Researcher: An arginine on a helix of holo-[acyl-carrier-protein] synthase faces a cluster of aspartates in this antibody Fv.

The target sequence is: MPIHGVGIDLVELPRFQRTLDRTPSIRGRLFTPMELERCGDRVDRLAARFAAKEAVAKAMGTGIRGFAFLEIEVTNDDLGRPSAVLLGRAAITADRLGIIAVHLSLTTATETVAAYAVAER

The starting binder is: VH: QVQLVQSGAEVKKPGASVKVSCKGSGYIFTNVVMHWVRQAPGQRLEWIGEIDPFSGDTYYNQKFKGRVTLTVDISASTAYMELSSLRSEDTAVYYCARQEVSFYKGILMDVWGQGTLVTVSS VL: DVVMTQSPLSLPVTPGEPASISCRSSQSLLDKNGYLDLNWYLQKPGQSPQLLIYGASNRESGVPDRFSGSGSGTDFTLKISRVEAEDVGVYYCMQDLQKPYTFGQGTKVEIK

Predicted starting complex, target first:
Amino acid sequence: MPIHGVGIDLVELPRFQRTLDRTPSIRGRLFTPMELERCGDRVDRLAARFAAKEAVAKAMGTGIRGFAFLEIEVTNDDLGRPSAVLLGRAAITADRLGIIAVHLSLTTATETVAAYAVAER
Amino acid sequence: QVQLVQSGAEVKKPGASVKVSCKGSGYIFTNVVMHWVRQAPGQRLEWIGEIDPFSGDTYYNQKFKGRVTLTVDISASTAYMELSSLRSEDTAVYYCARQEVSFYKGILMDVWGQGTLVTVSS
Amino acid sequence: DVVMTQSPLSLPVTPGEPASISCRSSQSLLDKNGYLDLNWYLQKPGQSPQLLIYGASNRESGVPDRFSGSGSGTDFTLKISRVEAEDVGVYYCMQDLQKPYTFGQGTKVEIK
Repeated sequence: MPIHGVGIDLVELPRFQRTLDRTPSIRGRLFTPMELERCGDRVDRLAARFAAKEAVAKAMGTGIRGFAFLEIEVTNDDLGRPSAVLLGRAAITADRLGIIAVHLSLTTATETVAAYAVAER
Repeated sequence: QVQLVQSGAEVKKPGASVKVSCKGSGYIFTNVVMHWVRQAPGQRLEWIGEIDPFSGDTYYNQKFKGRVTLTVDISASTAYMELSSLRSEDTAVYYCARQEVSFYKGILMDVWGQGTLVTVSS
Repeated sequence: DVVMTQSPLSLPVTPGEPASISCRSSQSLLDKNGYLDLNWYLQKPGQSPQLLIYGASNRESGVPDRFSGSGSGTDFTLKISRVEAEDVGVYYCMQDLQKPYTFGQGTKVEIK
């Protein structure tokens, strides 16, 4: 099972909170309604999902090109583990690249969240 | 590559309007906020306002007191700035600049258009 | 509006020597999240502005390490440790604490 790519991203919580405070549309731009419902106003949860989306885009090797952050949805499996669902143009891109799955790991420190993604071919 | 390409130079008479376009390429247009900034000859940079193509929300520098209108055409990946009731003091180079929200590092205008000279003369 | 004041407005330099540009704001640029909302831009002759420094002290990607920013509150400094010919242009500080966002007058750096 070959690995297409890996990605990691770090998000500083105070910086992320600043963006939430100053850009009125940021929540709707970055997160699906389901993600917003699950996270509420918890900045650590929102930042972790944003870091995950960035890590997924890096693991695909494309960065966030040709698709929106909303087209990478972070959800949880039956064991509560984070997983990525690719939608719309992100799904089309993944199909074109031969990517069959994207695996996530998230962690939170005091003022930083980190996300690690592995794109499987 | 990310690019912002603006419409060409314009010469206008006082009292007229001008509409400057800014076409983005190499990124998803609705992922970023678009800012407009001008620079009159020998003067400092002056922030005009911003538009968020995702929401359509705008914010204008009050200095322009309802003379400026920012719009977008998402299907064309193009932002527009219209300035009305032109005065000679509005002679300037007008820039569009995008704000990359994925970095959350402030108002990080990381990519700028080439500028559009607008000359207002009687 | 937050007023941004730069000094000097003109800075002739000899290549290889250091340069320093001061920027003062009419109010503190420390935001409620503990970050300094002060950026530096360079406009080279005939070009659009380019971002050099964000958050008072952070170099944008691709900016050489001879550029450094510092300061707090209302007083900020951009330093060039060894000026190169490609560094000529007008340097602007810019505050993004509150709208309208505002720039300093600019400091023209040129080779003497």

Modeller: Every structure and change in binding here is computed, not measured. Numbering runs sequentially along each chain. Binder residues carry VH or VL, and all others belong to the target.

Researcher: What does VL N33Y do to target engagement?

Modeller: It is predicted to strengthen it. VL Asn33 only grazes the helix, whereas tyrosine lies against Gln17, Arg18 and Asp21 and hydrogen-bonds to Asp21. A ring with a polar tip appears to suit this surface, and it enters the parent sequence.

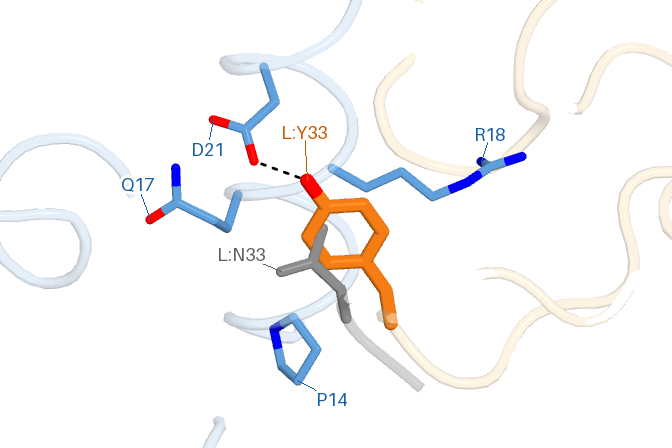
VL N33Y is shown with Pro14, Gln17, Arg18 and Asp21, with the old side chain gray, the new orange and target residues blue. Throughout, dashed lines are the polar contacts of just the one model drawn; only those that persist from model to model count as bonds in the text.

Researcher: Does VH G106W + L108T bind more tightly than the parent sequence?

Modeller: Yes, tighter binding is predicted. VH Gly106 hardly reaches Arg18, while tryptophan covers Arg18 and Arg22. Neither residue at VH 108 holds a steady contact. Added packing may help, though this step isolates neither replacement. Both carry forward.

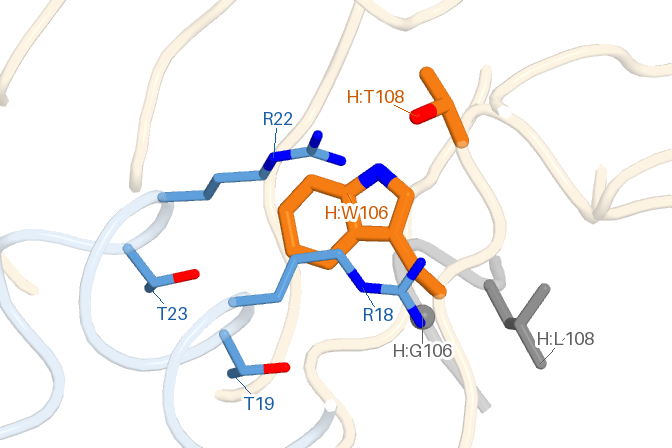
VH G106W + L108T is shown with Arg18, Thr19, Arg22 and Thr23.

Researcher: Any binding penalty from VH S102D + VL Y33W?

Modeller: Yes, a predicted penalty. VH 102 keeps its backbone hydrogen bond to Thr19, but VL Trp33 loses the packing and hydrogen bond with Asp21. That loss may contribute, and the parent sequence stays.

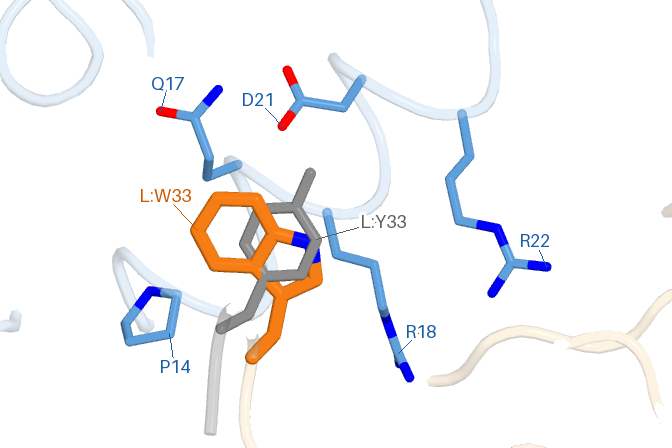
VL Y33W is shown with Gln17, Arg18 and Asp21.

Researcher: Will VH Y104V + W106D let the binder engage more strongly?

Modeller: Yes, more strongly, as modelled. VH Val104 gives up Asp9 and Phe50 but keeps the backbone hydrogen bond to Arg15. VH Asp106 adds a salt bridge to Arg22, a hydrogen bond to Thr19 and a backbone hydrogen bond to Arg18. VH Thr108 and VL Asp96 also engage Arg22. This polar network plausibly outweighs the lost aromatic packing, and both replacements are kept.

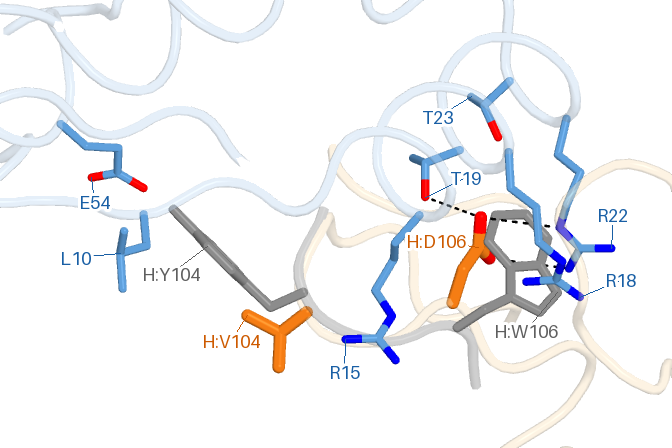
VH Y104V + W106D is shown with Arg15, Arg18, Thr19 and Arg22.

Researcher: What consequence do you expect from VH S55N + D106W?

Modeller: Weaker predicted engagement. VH 55 only brushes Ser25 either way. Tryptophan rests against Arg18, Thr19 and Arg22 but cannot form the aspartate's salt bridge, and VL Asp96 loses its arginine bridges too. Bulk seems a poor substitute for charge, and neither replacement stays.

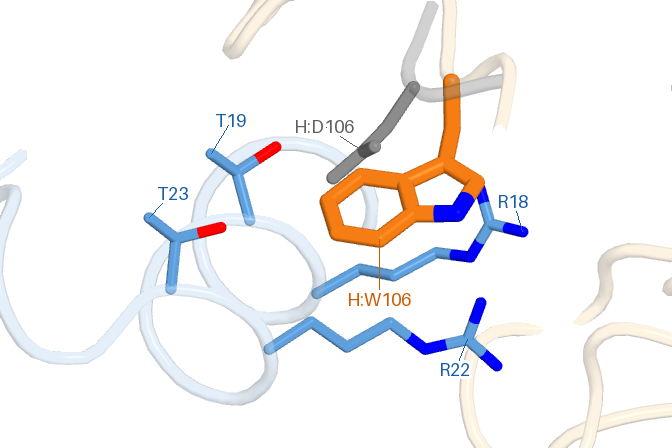
VH D106W is shown with Arg18, Thr19 and Arg22.

Researcher: Does VL K32D + Y33F bind more tightly than the parent sequence?

Modeller: No, computed binding is far weaker, so both are dropped. VL 32 loses its faint contact with Asp21. Phenylalanine preserves the packing but lacks the hydroxyl for bonding to Asp21. The missing bond and the added negative charge could both matter.

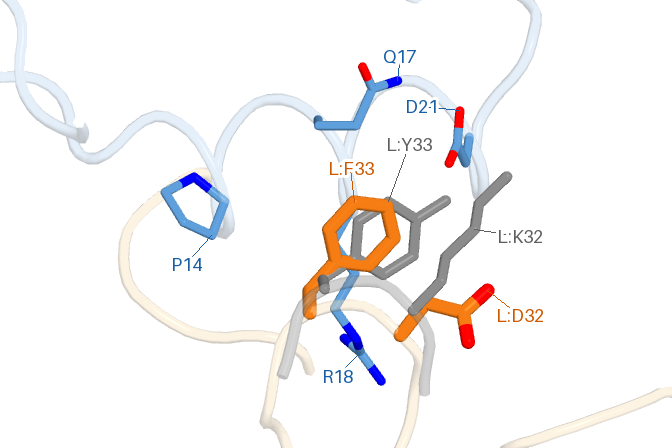
VL K32D + Y33F is shown with Pro14, Gln17, Arg18 and Asp21.

Researcher: Any penalty from VH D106F + VL Y33R?

Modeller: Yes, a large predicted one. VH Phe106 offers only packing where aspartate bonds to Arg18, Thr19 and Arg22. VL Arg33 gains a salt bridge to Asp21, but also brings positive charge beside Arg18, which may be costly. The parent sequence stands.

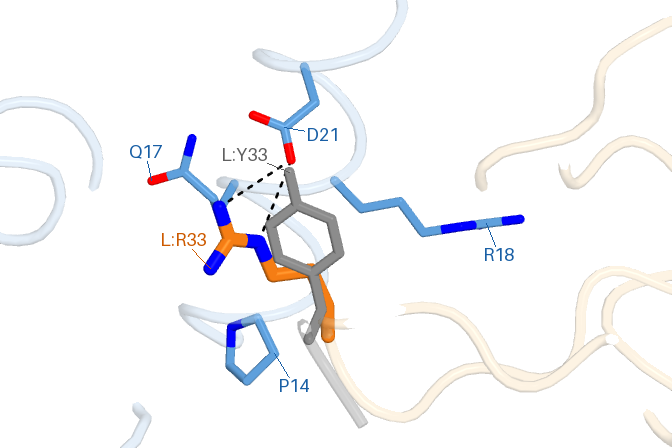
VL Y33R is shown with Pro14, Gln17, Arg18 and Asp21.

Researcher: Will VH Q99E + F103H strengthen engagement?

Modeller: No, it is expected to be far weaker. VH Glu99 gains a hydrogen bond to Thr23. VH Phe103 nestles among Phe16, Thr19, Leu20, Ile26, Leu30 and Phe50; histidine retains only Phe50 of these and bonds to Asp9 and Glu54. Vacating that hydrophobic patch probably costs more than the new bonds return. Neither is kept.

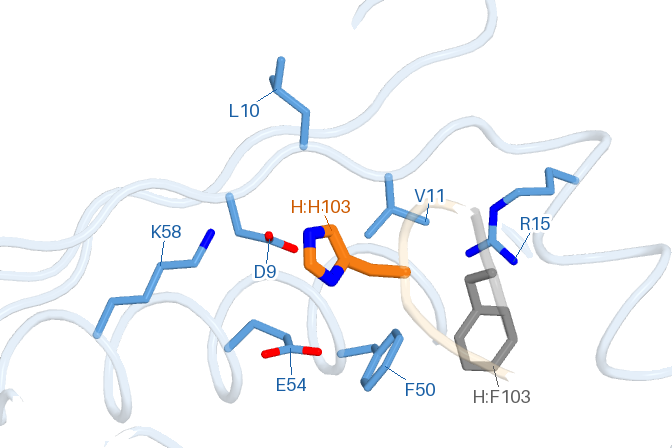
VH F103H is shown with Asp9, Phe50 and Glu54.

Researcher: What follows from VL K32E?

Modeller: Essentially no predicted change. Lysine scarcely meets Asp21, and glutamate puts a like charge near it without evident cost, suggesting a peripheral position. The parent sequence keeps lysine.

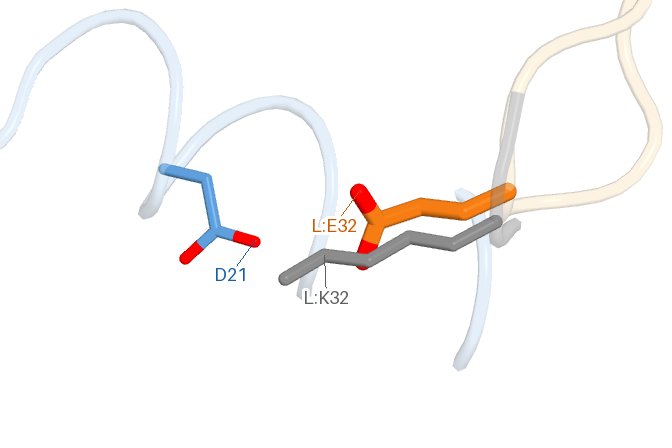
VL K32E is shown with Asp21.

Researcher: Is VH D52L + S55T a tighter binder than the parent sequence?

Modeller: No, modelled binding is far weaker. VH 52 trades its hydrogen bond to Ser25 for packing against Thr23, while VH 55 still only skims Ser25. VH Val101 loses Thr23, and the bonds of VH Asp106 rearrange. Leucine may unsettle this polar edge, though it is not tested alone. Both are discarded.

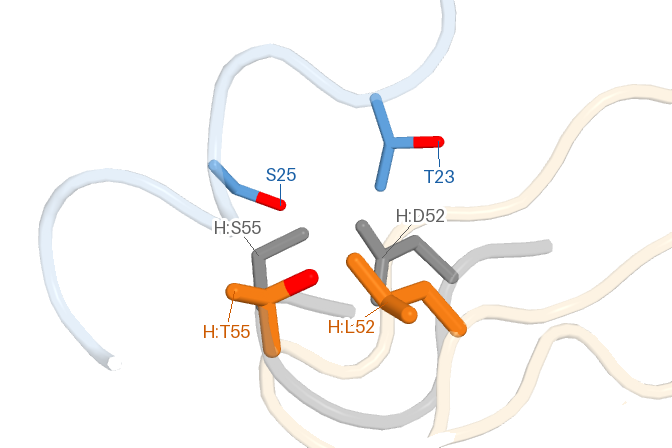
VH D52L + S55T is shown with Thr23 and Ser25.

Researcher: Does VL D31R carry a binding penalty?

Modeller: Yes, a penalty is predicted. Aspartate forms a salt bridge with Arg18. Arginine bridges to Asp21 instead but sits near the like charges of Arg18 and Arg22, and VL Tyr33 loses its Asp21 bond. Repulsion and competition are likely causes, and aspartate stays.

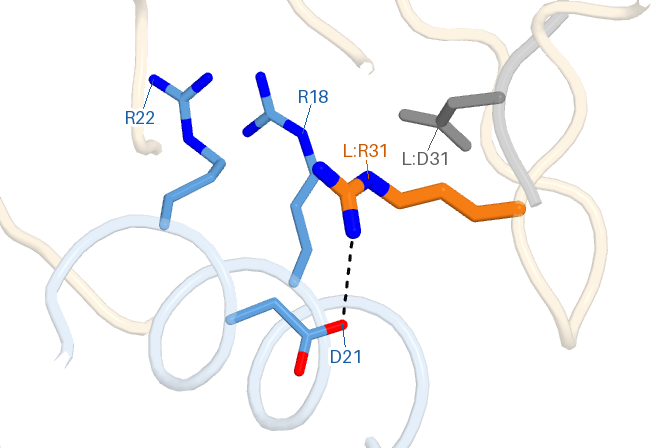
VL D31R is shown with Arg18, Asp21 and Arg22.

Researcher: Will VL Y33N + Y101D engage the target more strongly?

Modeller: No, less strongly, by prediction. VL Asn33 touches Pro14 and Gln17 but loses Arg18 and Asp21, consistent with the first step. VL 101 loses a marginal contact with Arg22. Neither carries forward.

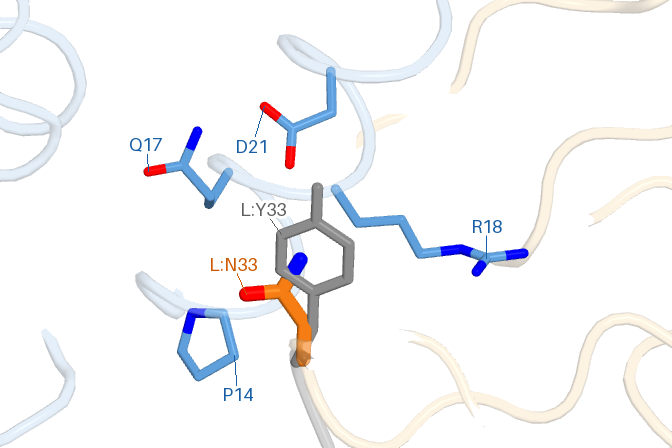
VL Y33N is shown with Pro14, Gln17, Arg18 and Asp21.

Researcher: How does VH F103W + VL D96Y affect engagement?

Modeller: It is expected to weaken it. Tryptophan keeps Phe16 and Phe50 and reaches Glu54 and Phe69, but leaves Thr19, Leu20, Ile26 and Leu30, perhaps because it is too large. VL Tyr96 forfeits the salt bridges to Arg18 and Arg22. Either could be responsible, and both are dropped.

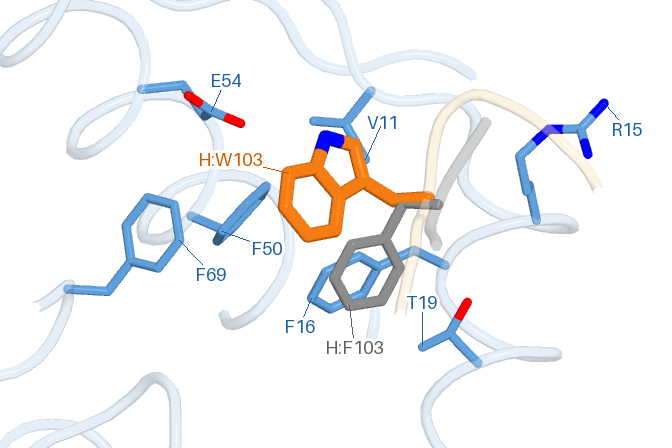
VH F103W is shown with Phe16, Phe50, Glu54 and Phe69.

Researcher: Does VH T30W bind more tightly than the parent sequence?

Modeller: No, predicted binding is essentially unchanged. A backbone hydrogen bond to Arg29 becomes a glancing contact, while VH Phe54 picks up Ser25. The contacts do not clearly explain the tie. Threonine stays.

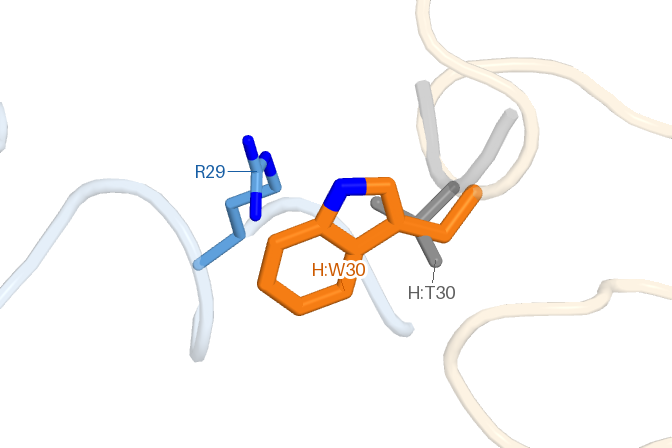
VH T30W is shown with Arg29.

Researcher: Any binding penalty from VH F54Q + D106P?

Modeller: Yes, a large one is computed. VH Gln54 still leans on Arg29. VH Pro106, with neither a carboxylate nor a backbone NH, loses the bonds to Arg18, Thr19 and Arg22, and VH Thr108 releases Arg22. Losing that network plausibly contributes, and neither replacement is kept.

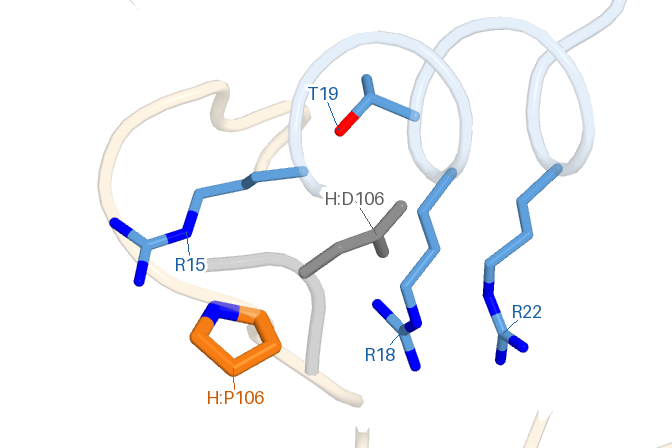
VH D106P is shown with Arg15, Arg18, Thr19 and Arg22.

Researcher: Which design ranks best overall?

Modeller: The one carrying VH Y104V + G106D + L108T and VL N33Y relative to the start. It is predicted to bind far better than the starting binder, with moderate confidence in the modelled interface.

Its sequence is: VH: QVQLVQSGAEVKKPGASVKVSCKGSGYIFTNVVMHWVRQAPGQRLEWIGEIDPFSGDTYYNQKFKGRVTLTVDISASTAYMELSSLRSEDTAVYYCARQEVSFVKDITMDVWGQGTLVTVSS VL: DVVMTQSPLSLPVTPGEPASISCRSSQSLLDKYGYLDLNWYLQKPGQSPQLLIYGASNRESGVPDRFSGSGSGTDFTLKISRVEAEDVGVYYCMQDLQKPYTFGQGTKVEIK

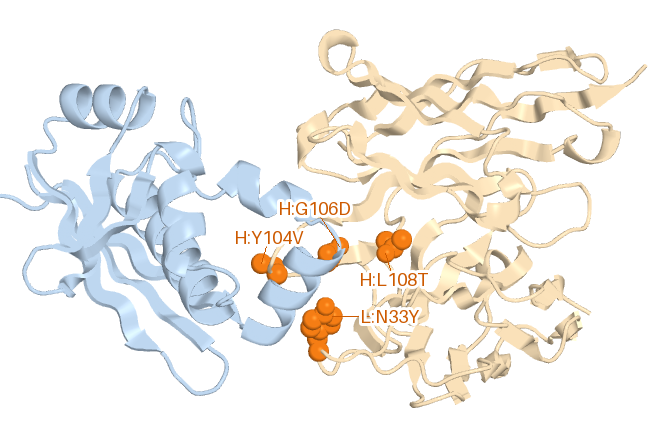
The whole final complex is shown with the target pale blue, the binder pale orange and side chains that differ from the start as orange spheres.

Researcher: What does this target want from a binder?

Modeller: The predictions favor acidic side chains around Arg18 and Arg22: aspartates at VH 106 and VL 31, 37 and 96, supported by VH Thr108. They favor tyrosine at VL 33, which both packs along the helix and bonds to Asp21. They also favor phenylalanine at VH 103 for the hydrophobic patch and aspartate at VH 52 beside Ser25. Of these, only VL 31 and VL 33 are tested alone; the rest depend on contacts or paired replacements.

VL 32 and VH 30 each tolerate the single replacement tried. The predictions argue against putting positive charge beside the arginines, exchanging their acidic partners for rings, or moving VH 103 out of its hydrophobic patch.